User: The target is a VapC family toxin from a type II toxin-antitoxin system: MSKWVLDASALLVLLNREPGSDKVEEALAKGASVTAVNLSEVVAKLNDAGMPEQAIRQALGALPMTVVDFDEDLAYRAGLLRQATRGAGLSLGDRACLALAQRTGVAALTADRGWTTLKVNVSVRAVR

The starting antibody Fv is: VH: EVQLVESGGGLVQPGGSLRLSCAASGFTLSNRLIHWVRQAPGKGLEWVAYIYPSRSSTDYADSVKGRFTISADTSKNTAYLQMNSLRAEDTAVYYCARDSSKAPDVILLGLAYWGQGTLVTVSS VL: DIQMTQSPSSLSASVGDRVTITCRASQDILFFLAWYQQKPGKAPKLLIYSASILESGVPSRFSGSGSGTDFTLTISSLQPEDFATYYCQQGGGYRITFGQGTKVEIK

Where does it sit?

Reply: It covers target residues L14 to P19, E25, and a largely helical stretch from K45 to L63. All structures and outcomes here are computed, with no experimental check. Numbering is sequential along each chain; antibody residues are marked heavy or light, and unmarked ones are the target's.

User: Heavy A103 rests on A49, and light Y94 on E18 and P19. Would heavy A103G with light Y94M leave binding unaffected?

Reply: No, predicted binding drops sharply. The glycine loses A49 and the methionine keeps only E18. Both remove packing, so either could be responsible.

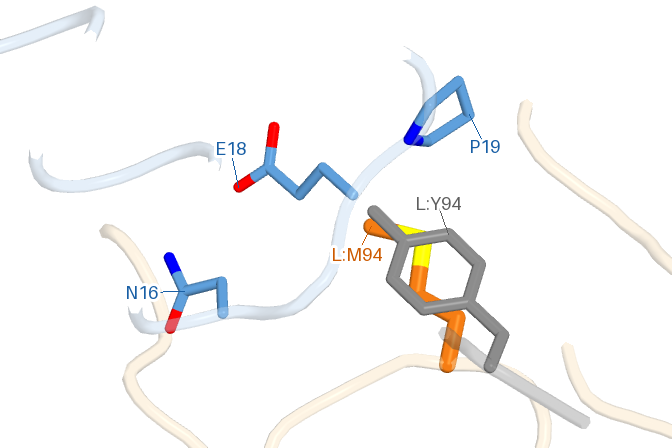
Light Y94M near N16, E18 and P19, with the old side chain gray, the new one orange and the target blue. Throughout, dashed lines are the polar contacts of just the one model drawn; the discussion ignores those that don't recur across predictions.

User: Heavy S100 grazes A49, light L30 lies against E25, and light G91 brushes R17. Is heavy S100A with light L30R and G91R a downgrade?

Reply: No, it is a predicted upgrade and becomes the working design. Light R30 forms a salt bridge with E25, light R91 hydrogen-bonds to the L15 and N16 backbone, and heavy A100 still just grazes A49. The arginines probably matter most, though neither is tested alone.

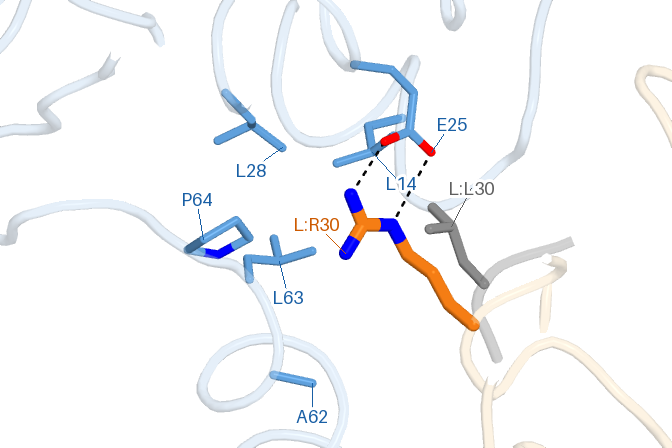
Light L30R with E25 and neighbors L14, L28 and L63.

User: Light R91 also has a backbone hydrogen bond with R17, and light Y94 covers E18 and P19. Is light R91Y with Y94R expected to enhance or reduce affinity?

Reply: Neither, so the working design stays. The tyrosine keeps the R17 bond but loses L15 and N16, and both new side chains pack on R17. Gains may offset losses.

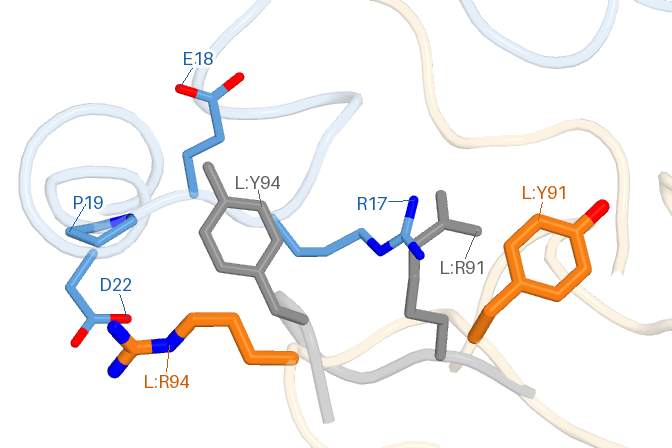
Light R91Y and Y94R near R17, E18 and P19, with the old binder laid onto the new pose.

User: Heavy R55 pairs with E18, and light G93 bonds backbone to backbone with R17. Would binding be unchanged by heavy R55K with light G93W?

Reply: No, modelled binding falls. The lysine loses the salt bridge while staying near the like-charged R128, and the tryptophan loses the backbone bond. Either loss could explain it.

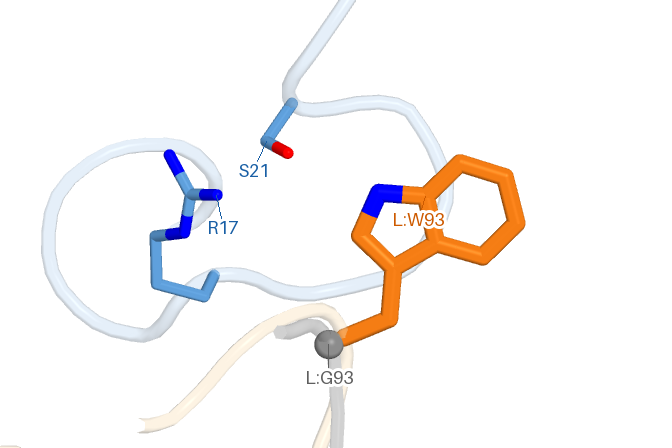
Light G93W near R17 and S21.

User: Heavy A103 contacts A49, and light S52 hydrogen-bonds to Q58. Should heavy A103D with light S52V count as a step down?

Reply: No, it is predicted to be a lateral move and is not kept. The aspartate adds a salt bridge with K45, while valine cannot make the Q58 bond. These plausibly cancel.

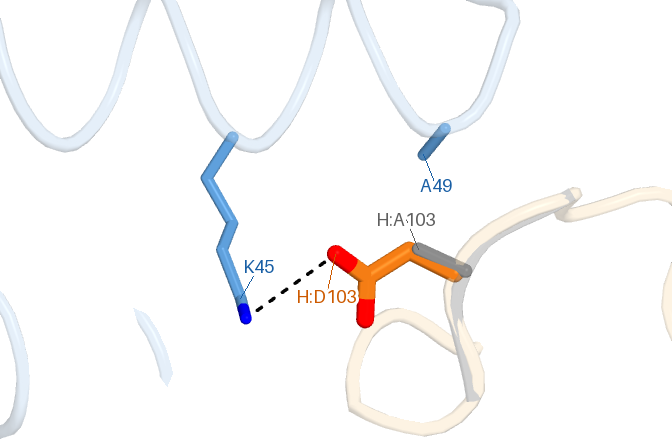
Heavy A103D with K45 and A49.

User: Heavy L109 packs on G50 and M51, light R30 pairs with E25, and light R91 holds the L15 to R17 backbone. Which way does affinity go with heavy L109I plus light R30Q and R91A?

Reply: It is expected to fall. The isoleucine keeps only M51, the glutamine finds no stable partner, and the alanine hardly reaches R17. Losing both arginines' polar contacts is the likely cost.

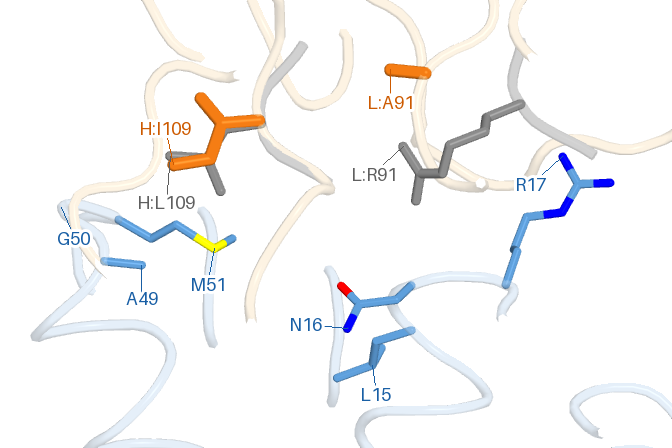
Heavy L109I and light R91A near L15 to R17 and A49 to M51.

User: Do light R30L and R91F, replacing those same arginines at E25 and the backbone, leave binding as it is?

Reply: No, predicted binding weakens. The leucine only skims L14, and the phenylalanine packs on R17 as the tyrosine did. Since that tyrosine variant holds level, the missing E25 salt bridge is the stronger suspect.

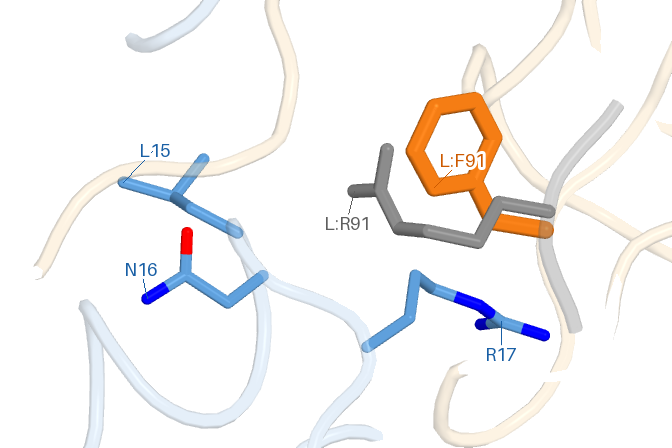
Light R91F beside L15, N16 and R17.

User: Heavy L108 packs on L15 and M51, while light D28 has no lasting contact. Is heavy L108F with light D28W a downgrade?

Reply: No, the prediction improves, and this becomes the working design. The phenylalanine reaches N16 and L46 as well, probably filling this mostly hydrophobic patch better, although light R91 loses its L15 bond. The tryptophan only brushes E25, but removing a negative charge nearby may also help.

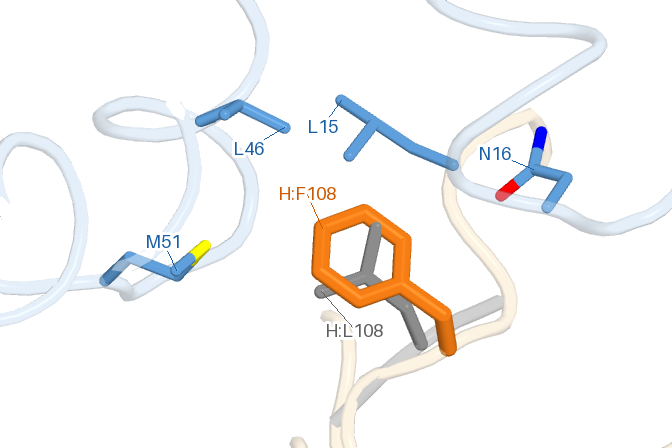
Heavy L108F among L15, N16, L46 and M51.

User: Heavy K102 packs on A49 and heavy I107 on N16, each with a backbone hydrogen bond, and light F32 lies on L15 and R17. Are heavy K102W and I107S with light F32R enhancing or reducing?

Reply: They are expected to reduce affinity greatly. No reliable pose emerges, so contacts cannot explain the result. An arginine beside R17 might be repelled, but that is conjecture.

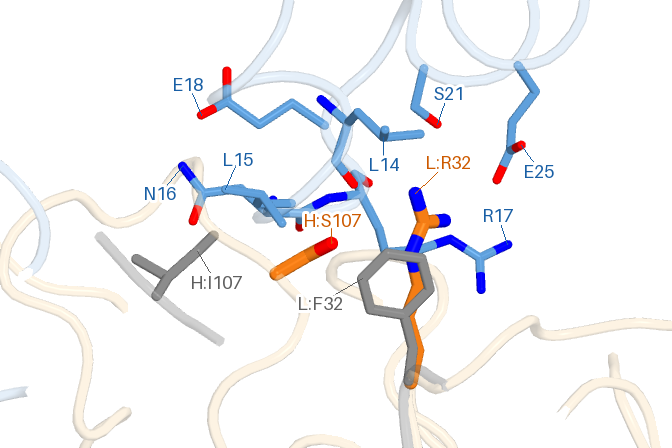
Light F32R and heavy I107S near L14 to E18, with the variant laid onto the earlier design's pose.

User: Heavy I107 and light R91 both bond to N16. Is binding indifferent to heavy I107A with light R91D?

Reply: No, computed binding declines. The alanine keeps the backbone bond but loses the packing, and the aspartate makes no consistent contact. Unlike arginine, it cannot donate side-chain hydrogen bonds to backbone carbonyls, which may contribute.

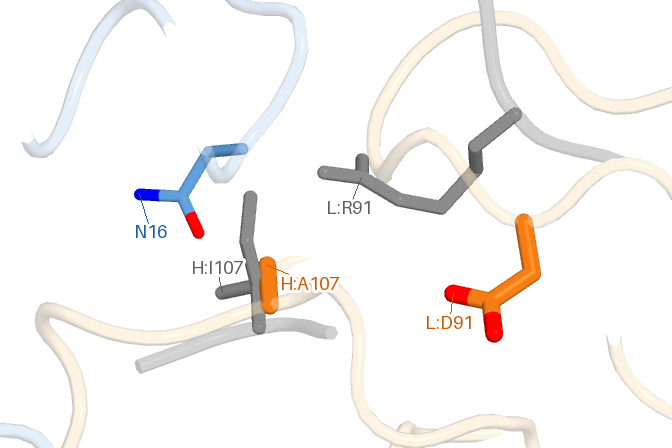
Light R91D and heavy I107A near N16, with the old binder laid onto the new pose.

User: Heavy D105 links to K45 by a salt bridge and to N16 through its backbone, and heavy F108 covers the patch around L46. Would heavy D105P with F108L be a step backward?

Reply: Yes, a large one in the prediction. Proline has neither a charge nor a backbone NH, and both links vanish, while the leucine keeps only M51. Leucine served in earlier designs, so proline probably does more of the damage.

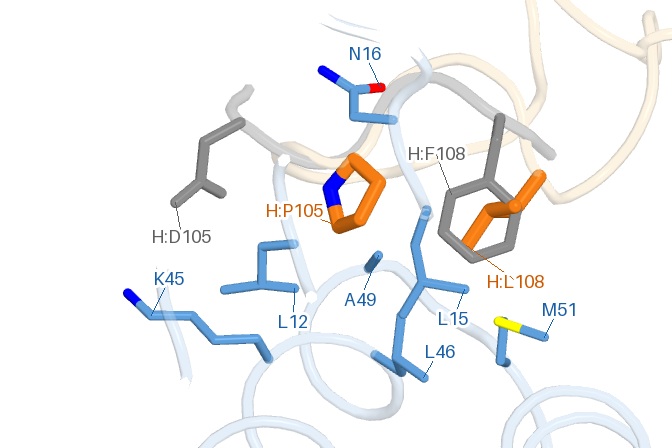
Heavy D105P and F108L near L15, N16, K45, L46 and M51.

User: Heavy I107 rests on N16, and light F32 on L15 and R17. Should heavy I107Q with light F32W raise or lower affinity?

Reply: The expectation is lower. The tryptophan adds L14 and a hydrogen bond to the L15 backbone, but the glutamine stops packing on N16, and light I53 leaves Q58. The lost packing may outweigh the gains.

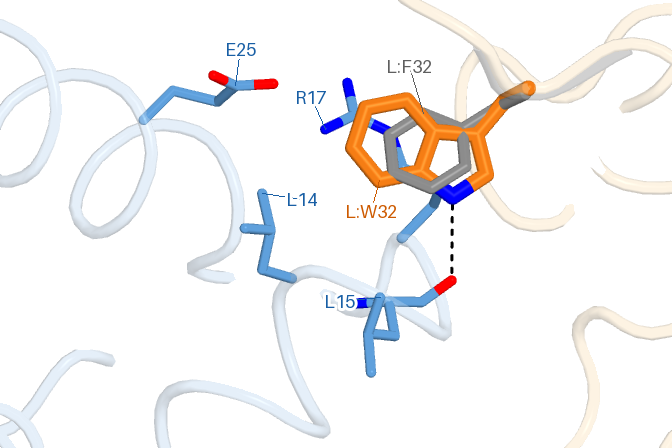
Light F32W with L14, L15, R17 and E25.

User: Light Y49, in the framework, skims M51 and A55. Does light Y49W leave binding unaffected when paired with heavy I107S at N16?

Reply: No, predicted binding drops. The tryptophan packs on both neighbors and the serine adds a hydrogen bond to N16. However, the isoleucine's packing goes, and light S52 and I53 lose Q58, which together could account for it.

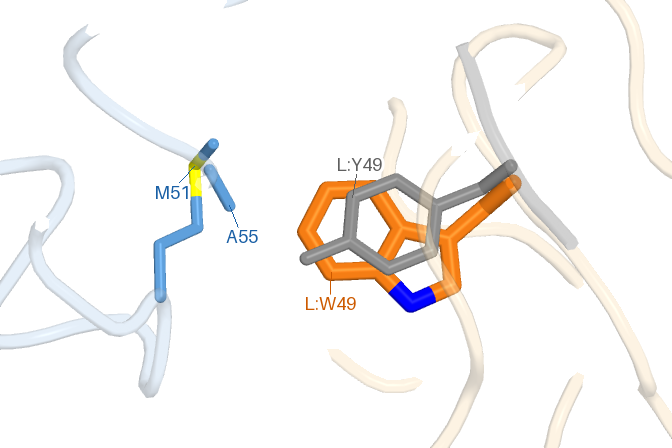
Light Y49W with M51 and A55.

User: Neither light G92 nor light R95 touches the target consistently. Is light G92D with R95K a downgrade?

Reply: No, it is modelled as an upgrade and is carried forward. The aspartate packs against R17 and forms a salt bridge, while the lysine makes no steady contact. The new charge pair is the likely reason.

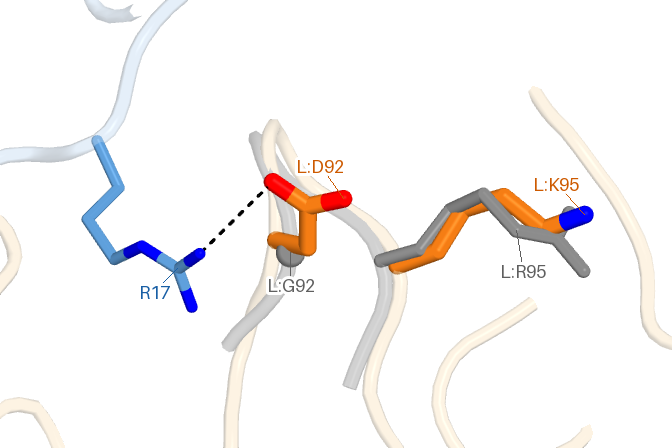
Light G92D and R95K with R17.

User: Heavy R55 still pairs with E18, and light G93 bonds to the R17 backbone. What is expected of heavy R55N with light G93F?

Reply: Reduced affinity is expected. The asparagine loses E18. The phenylalanine spreads over R17, E18 and P19 but gives up the backbone bond, and light Y94 stops packing on E18. These two positions again change together, so their effects cannot be separated.

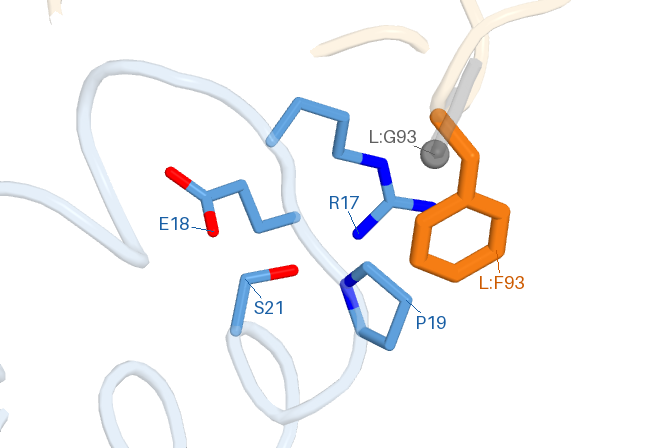
Light G93F near R17, E18, P19 and S21.

User: Which design comes out best?

Reply: It carries heavy S100A and L108F with light D28W, L30R, G91R, G92D and R95K. It is predicted to bind far better than the start, with a confidently modelled interface: VH: EVQLVESGGGLVQPGGSLRLSCAASGFTLSNRLIHWVRQAPGKGLEWVAYIYPSRSSTDYADSVKGRFTISADTSKNTAYLQMNSLRAEDTAVYYCARDASKAPDVIFLGLAYWGQGTLVTVSS VL: DIQMTQSPSSLSASVGDRVTITCRASQWIRFFLAWYQQKPGKAPKLLIYSASILESGVPSRFSGSGSGTDFTLTISSLQPEDFATYYCQQRDGYKITFGQGTKVEIK

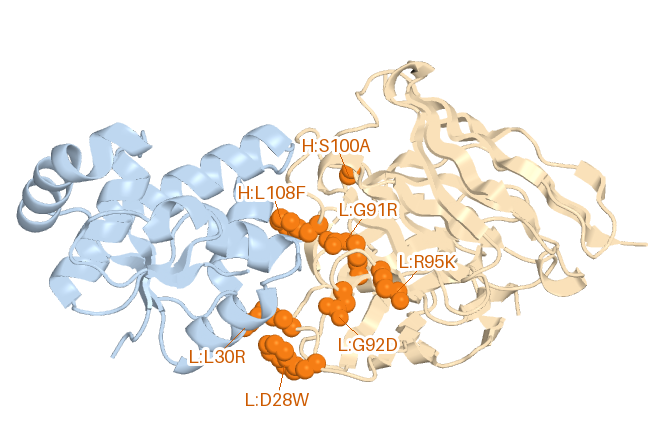
The final complex, target pale blue and binder pale orange, with side chains that differ from the start as orange spheres.

User: What does this target want from a binder?

Reply: The predictions favor matched charges: arginines at light 30 for E25 and heavy 55 for E18, and aspartates at light 92 for R17 and heavy 105 for K45. They favor hydrogen bonds around N16 and R17, from arginine at light 91 and the backbones of light G93, heavy D105 and heavy I107. Packing comes from phenylalanine at heavy 108 against L15, L46 and M51, isoleucine at heavy 107 on N16, and aromatics at light 32 and 94.

Since substitutions come in groups, individual blame is inferred. The predictions argue against breaking those salt bridges, proline at heavy 105, small or polar residues at heavy 107, alanine or aspartate at light 91, and bulky rings at light 93. Extra contacts tend not to pay when existing ones are lost.